# Substitutions in a minibinder against 3-phospho-D-glycerate guanylyltransferase

The target is 3-phospho-D-glycerate guanylyltransferase from Novosphingobium.

Target sequence: MTIWALIPVKARGRGKTRLAPALPPHERDRLVEAMLSRVIEAAAGAVDRTILLGPPRGALPFIFDDGDGLNAALENALAILSRGAPPDRLIVIAGDLPRLDAQDLRQLAALPACTLGIATDRHGTGTNALSLPLPKAAGFRFQYGAGSAGLHRAAAETLGLNAVTITTSGLAKDIDEPADLADAEHLFALAN

Starting binder sequence: MSKRVKKIVKKLRKALKEEFPGAKIKIKPEKEDKDFIYLKITVELDGKKLLDTRIKQLKKNKKN

Predicted complex (target, then binder):
């Protein structure tokens, strides 16, 4: 069984603008990069290959699609991966999970072949990760945005897949607004 | 080179310039297969290769 991770990323210095009241630009940039590095490290401990989706980041493997938003980029990336030599499972992972570790991702990786995994945010309404069995999920419709957890469950069911929710603190705790920064304190101490 | 490929190369070059300021960037479309167009990317700064890779793009990308 081969398992790959796909991590959407924005260009350096972009994103997390809702943190501006709490963090100056260079501190925001540093936090974003520290979280991304943690997510990449967690994936390296859990999957066979990690691919970034977006603009290039150093020499890291990437799919370039600077298209019309996250859902379109993910649709294109899934098509690229499905038409090649696809993995048995693709895990799509948010880059802003400061407490993610490999064990969280192994729970997503260990799902049965007819099961699609959904890791929700702390509110149970958004999506912080998806575990897609391939090729069965090659037609999966990405619907990130408001209420995406429910929309992704419905999309899985439309494909005849069993949709399950995976809940861990590492998968649930994303950083989007100043109140979330308590979950990233360990990254501030390391990022001198 | 098709209009779509030219647009992709232009956007990719901009993104590479942002990631590797001051570097010499070469992007070359390579031979296609049934499903993909391959782009070879070389990034050099002061005689050193910072990136030397190939990426895939879908051949019949849909557009509006």
């Amino acid at each position: 069984m081969t398992i790959w991770a796909l991590i959407p990323v924005k260009a350096r210095g972009r994103g997390k603008t809702r943190l501006a009241p709490a963090l100056p630009p260079h501190e925001r940039d540093r936090l974003v990069e520290a979280m991304l590095s943690r997510v990449i490290e967690a994936a390296a401990g859990a999957v066979d290959r990690t691919i970034l989706l977006g603009p290039p980041r150093g020499a890291l493997p990437f799919i370039f699609d600077d298209g019309d938003g996250l859902n379109a980029a993910l649709e294109n990336a899934l098509a690229i991966l499905s038409r090649g030599a696809p993995p048995d499972r693709l895990i799509v992972i948010a880059g802003d999970l400061p407490r993610l570790d490999a064990q969280d991702l192994r729970q997503l990786a260990a799902l049965p072949a007819c099961t699609l995994g959904i890791a929700t945010d702390r509110h149970g309404t958004g999506t912080n990760a998806l575990s897609l069995p391939l090729p069965k999920a090659a037609g999966f419709r990405f619907q990130y945005g408001a209420g995406s957890a429910g929309l992704h469950r419905a999309a899985a069911e439309t494909l005849g897949l069993n949709a399950v929710t995976i809940t861990t603190s590492g998968l649930a705790k994303d950083i989007d607004e100043p109140a979330d920064l308590a979950d990233a304190e360990h990254l501030f101490a390391l990022a001198n | 080179m098709s209009k779509r490929v030219k647009k992709i190369v232009k956007k990719l070059r901009k993104a590479l310039k942002e990631e590797f300021p001051g570097a010499k960037i070469k992007i070359k479309p390579e031979k296609e297969d049934k499903d993909f167009i391959y782009l070879k990317i070389t990034v050099e700064l002061d005689g050193k290769k910072l990136l030397d890779t190939r990426i895939k793009q879908l051949k019949k990308n849909k557009k509006n």

All structures and binding effects described here are predicted by computation rather than measured.

## 1. Binder positions 16, 20 and 57

Substituting Leu16 to Val, Phe20 to Glu and Gln57 to Trp makes predicted binding far worse than in the starting design, which remains the current lead. Originally, these residues respectively touch target Pro56, touch Gly58 and hydrogen-bond to the Phe64 backbone. The variant has no reliable placement, and no single substitution can be blamed.

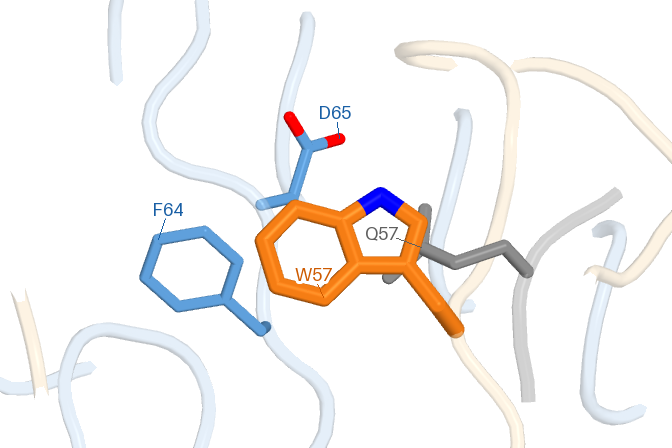
Gln57 to Trp near target Phe64 and Asp65, overlaid on the earlier pose, with the old side chain gray, the new one orange and target residues blue. Dashes in these pictures mark polar contacts in a single prediction; the discussion ignores those that don't recur across predictions.

## 2. Binder positions 12, 36 and 50

The computed verdict on Leu12 to Gln, Phe36 to Tyr and Leu50 to Phe is a large loss, with no dependable docking. In the current lead, helical Leu12 rests against target Phe62 and Phe64, Phe36 meets Ile80 and Arg83, and Leu50 grazes Ala59. Polar glutamine may suit the aromatic patch poorly, though it is not tested alone.

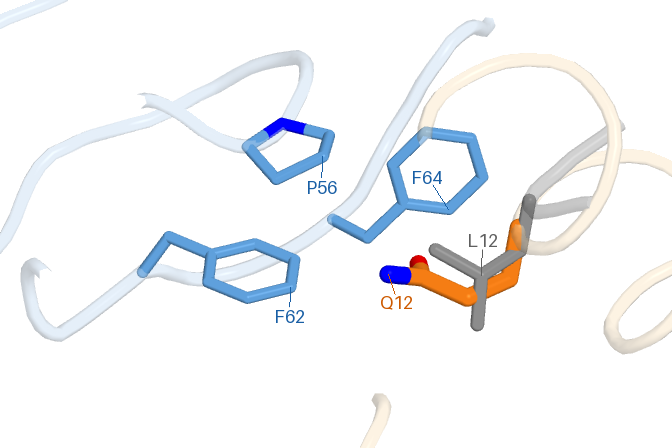
Leu12 to Gln, overlaid on the earlier pose beside target Pro56, Phe62 and Phe64.

## 3. Binder positions 19, 58 and 61

The variant with Glu19 to Gln, Leu58 to Tyr and Asn61 to Ser is predicted to perform far worse than the current lead. Glu19 originally forms a salt bridge with target Arg12, and Leu58 lies against Asn76, Ala79, Ile80 and Arg83 of a target helix; Asn61 has no stable partner. The binder now relocates, placing Tyr58 near target Ile118 and Arg153. Lost charge or added bulk could be responsible.

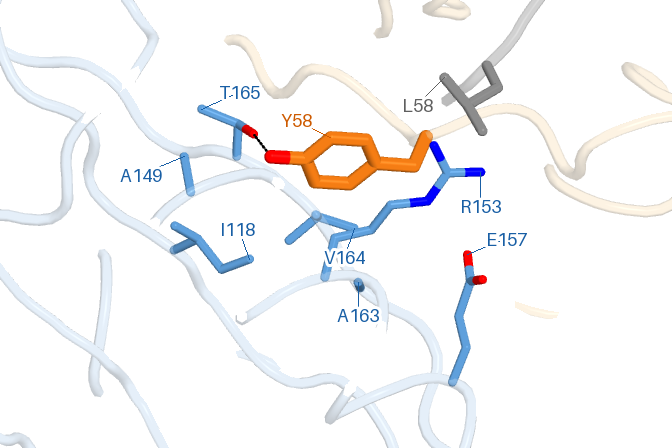
Leu58 to Tyr near target Ile118, Arg153 and Thr165, with the old binder overlaid on the new pose.

## 4. Binder position 56

For Lys56 to Arg, predicted binding is about steady, and the current lead is retained. Both side chains contact target Ile80 from the binder's third strand. Arginine keeps the positive charge and adds a hydrogen bond to the Ile80 backbone, without evident benefit.

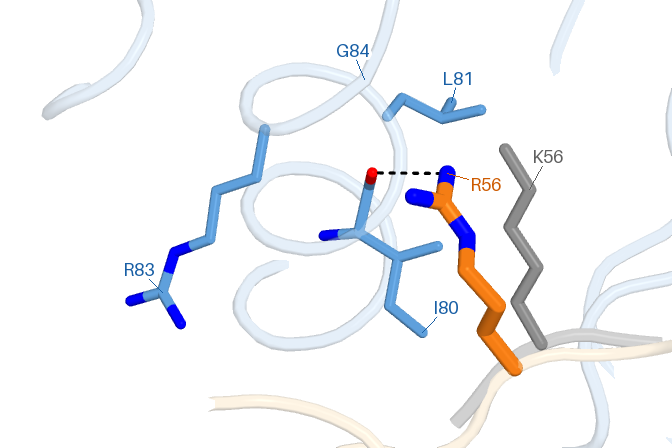
Lys56 to Arg beside target Ile80, Leu81, Arg83 and Gly84.

## 5. Binder positions 35, 41 and 57

Together, Asp35 to Trp, Ile41 to Met and Gln57 to Phe weaken predicted binding. Trp35 still touches target Arg83, Met41 engages Phe62 more fully, and binder Ile8 gains contact with Asp66. Phe57 lies against target Phe64 but loses glutamine's hydrogen bond to its backbone. The added packing may not repay the loss of that bond and of the negative charge near Arg83.

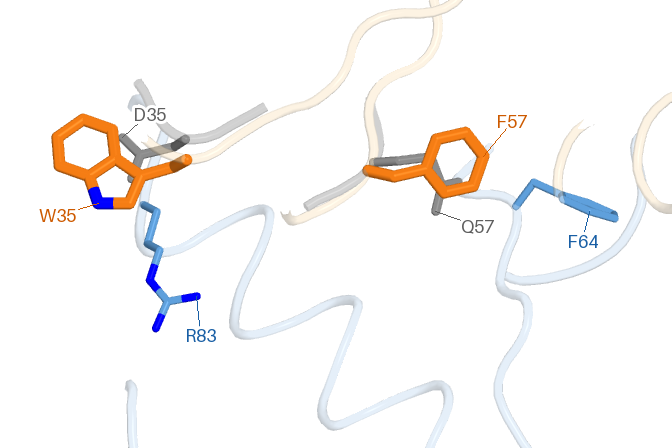
Gln57 to Phe and Asp35 to Trp, with target Phe64 and Arg83.

## 6. Binder positions 36, 57 and 58

Phe36 to Tyr, Gln57 to Lys and Leu58 to Glu give a large computed loss, and no trustworthy pose emerges. Binder Phe36 and Leu58 normally share target Ile80, so greater polarity here plausibly costs hydrophobic contact. The simultaneous replacement of Gln57, the partner of the target Phe64 backbone, leaves the cause open.

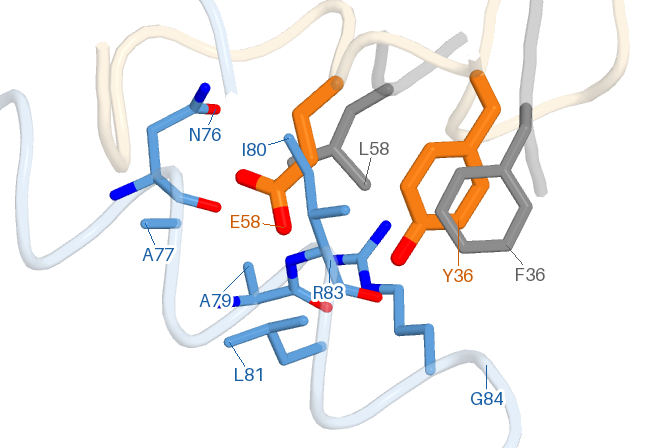
Leu58 to Glu and Phe36 to Tyr, overlaid on the earlier pose near target Asn76, Ile80 and Arg83.

## 7. Binder position 50

The Leu50 to Phe variant is expected to perform worse than the current lead. Both the leucine and the larger aromatic ring only brush target Ala59 from the third strand, so the contacts do not explain the decline.

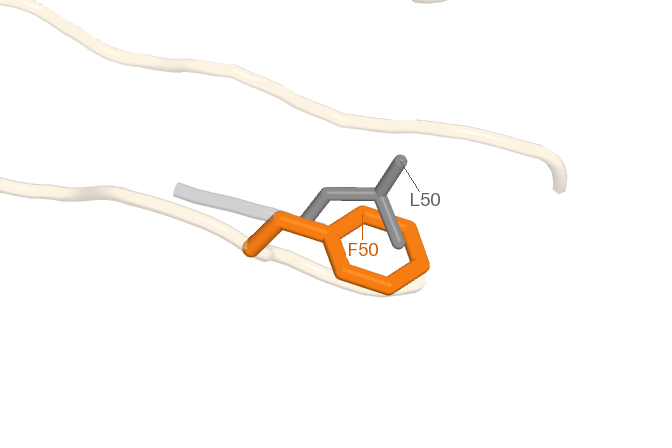
Leu50 to Phe, with no target residue close enough to draw.

## 8. Binder position 32

For Glu32 to Ile, predicted binding is higher, and this variant becomes the current lead. Neither side chain makes lasting contact with the target. Isoleucine generally favors strands and might stabilize the binder's first strand, where it sits, but the interface itself offers no explanation.

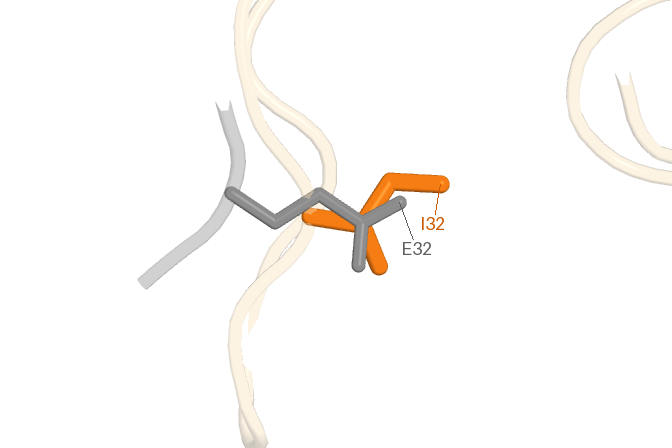
Glu32 to Ile, with no target residue within drawing range.

## 9. Binder positions 15, 35 and 58

Combining Ala15 to Asp, Asp35 to Asn and Leu58 to Ile makes modelled binding far worse. The binder shifts: residue 15 leaves target Pro56 and Phe64 for Arg18 and Leu19, while residues 35 and 58 lose their hold on the target helix. A charge may be poorly tolerated in alanine's nonpolar site, although the other substitutions could contribute.

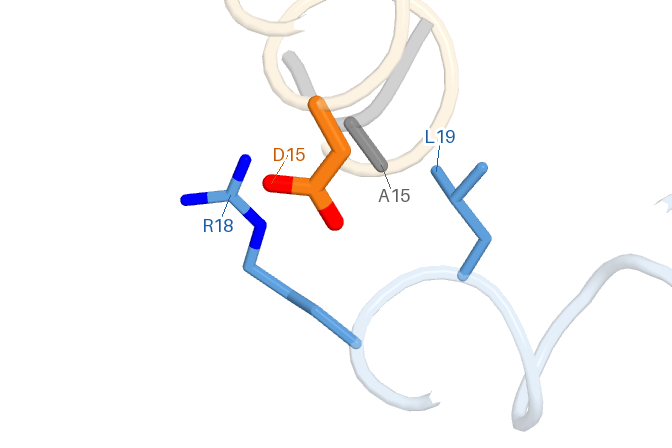
Ala15 to Asp beside target Arg18 and Leu19, with the old binder overlaid on the new pose.

## 10. Binder positions 56, 61 and 62

The computed verdict on Lys56 to Arg, Asn61 to Lys and Lys62 to Val is a gain, and all three join Ile32 in the current lead. The binder's terminal loop, previously unengaged at positions 61 and 62, now reaches the target. Lys61 forms salt bridges with target Asp66 and Asp68 and touches Asn76, the Val62 backbone hydrogen-bonds to Asn76, and binder Asn64 hydrogen-bonds to Glu75.

Arg56 only skims target Ile80 and Gly84 and was neutral alone. The loop substitutions are therefore the likelier source of the gain, though their shares cannot be separated.

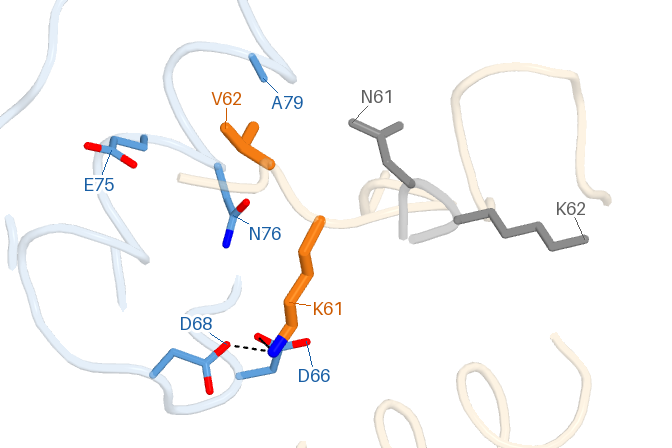
Asn61 to Lys and Lys62 to Val near target Asp66, Asp68 and Asn76, with the old binder overlaid on the new pose.

## 11. Binder positions 15, 18 and 19

The variant with Ala15 to Ser, Glu18 to Leu and Glu19 to Leu is predicted to fare far worse than the current lead. These helix substitutions remove negative charge near target Arg12 and Arg14. In the altered pose, Ser15 hydrogen-bonds to the target Phe62 backbone and both leucines meet Pro61. Losing the salt bridge from Glu19 to target Arg12 may help dislodge the helix.

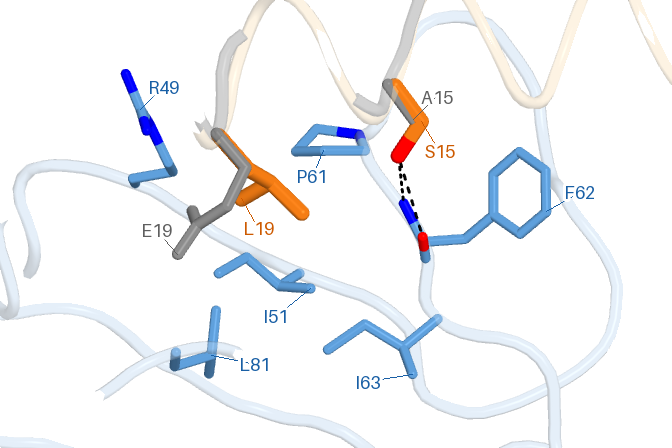
Glu19 to Leu and Ala15 to Ser near target Ile51, Pro61 and Phe62, with the old binder overlaid on the new pose.

## 12. Binder position 19

For Glu19 to Pro, predicted binding is far lower, and the binder has no convincing placement. Glutamate pairs with target Arg12, lies along Pro56 and Arg57, and hydrogen-bonds to the Gly58 backbone. Proline can supply neither polar interaction and may also distort the binder's helix. Every replacement tried here removes the charge, consistent with a need for an acidic residue.

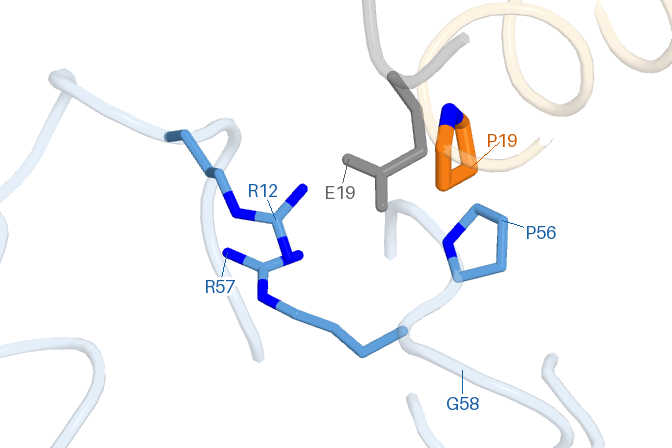
Glu19 to Pro with target Arg12, Pro56, Arg57 and Gly58.

## 13. Binder position 16

Leu16 to Trp makes computed binding far worse. Leucine sits against target Pro56, whereas tryptophan lies by Ala110, Leu111 and Pro112 in a different pose. The original site probably cannot accommodate so large a ring.

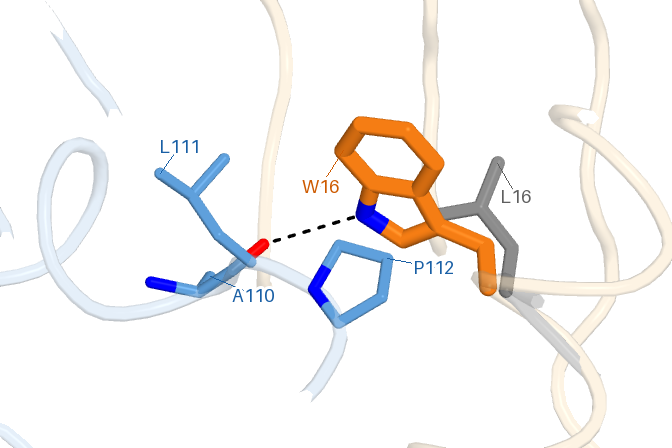
Leu16 to Trp beside target Ala110, Leu111 and Pro112, with the old binder overlaid on the new pose.

## 14. Binder positions 8, 20 and 61

Ile8 to Arg, Phe20 to Ser and Lys61 to His amount to a large predicted loss. Residue 8 remains marginal at target Phe64, and Ser20 gives up contact with Gly58. His61, probably mostly uncharged, keeps Asn76 and hydrogen-bonds to Asp68 but lacks lysine's salt bridges. Binder Arg4 also releases target Asp66, and Asn64 releases Glu75. Weaker charge pairing is one plausible cause.

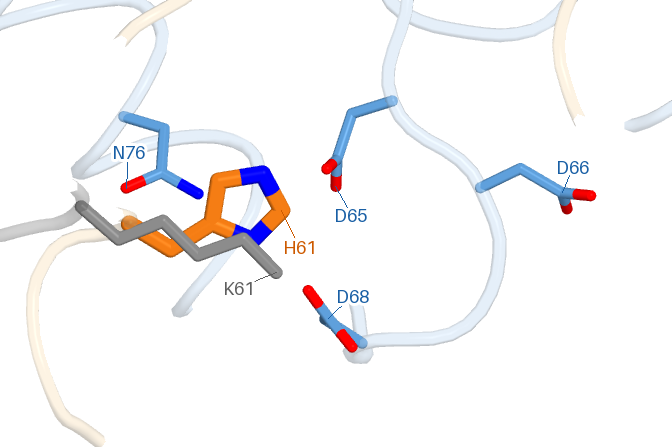
Lys61 to His near target Asp65, Asp66, Asp68 and Asn76.

## 15. Binder position 4

The Arg4 to Gln variant is expected to perform worse than the current lead. Neutral glutamine loses the salt bridge from the binder's helix to target Asp66. Binder Lys60 takes up that aspartate, but Lys61 loses Asp66 and Asn76, and Leu58 loses Arg83. Arg4 thus seems to help hold the wider interface in position.

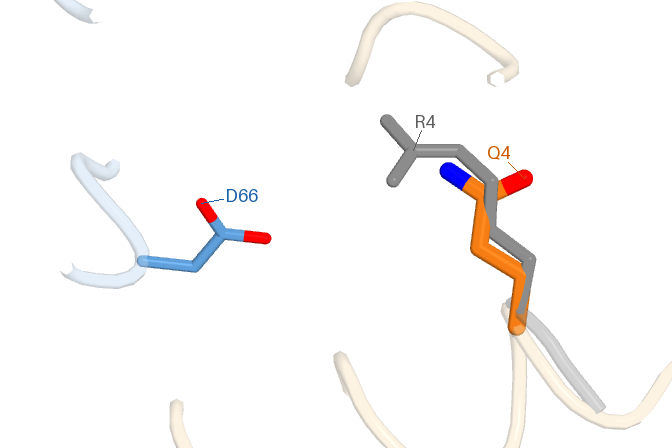
Arg4 to Gln with target Asp66.

## 16. The design and its target

The best design is variant 10, carrying Glu32 to Ile, Lys56 to Arg, Asn61 to Lys and Lys62 to Val. It is predicted to bind far better than the starting design, with a confidently modelled interface.

Final binder sequence: MSKRVKKIVKKLRKALKEEFPGAKIKIKPEKIDKDFIYLKITVELDGKKLLDTRIRQLKKKVKN

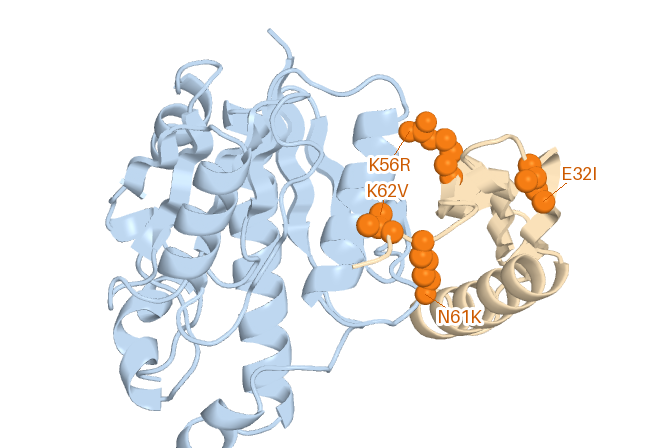
The final complex, with the target pale blue, the binder pale orange and side chains that differ from the start as orange spheres.

The predictions favor a nonpolar center bordered by complementary charges. Binder Leu12, Ala15, Leu16 and Ile55 cover target Pro56, Phe62 and Phe64, while Phe36 and Leu58 cover the helix around Ile80. Binder Gln57 and Lys11 hydrogen-bond to the backbone of target Phe64 and Asp66, respectively. At the margins, acidic Glu19 and Asp35 pair with target Arg12 and Arg83, basic Arg4 and Lys61 meet the acidic loop at Asp66 and Asp68, and the binder's tail engages Glu75 and Asn76. Away from the interface, isoleucine is preferred to glutamate at binder position 32.

Single substitutions argue against tryptophan at binder position 16, proline at 19, phenylalanine at 50 and glutamine at 4. Less directly, the combined variants discourage polar residues at positions 12, 15 and 58, replacing Phe20 or Gln57, and removing the charge at 19 or 61.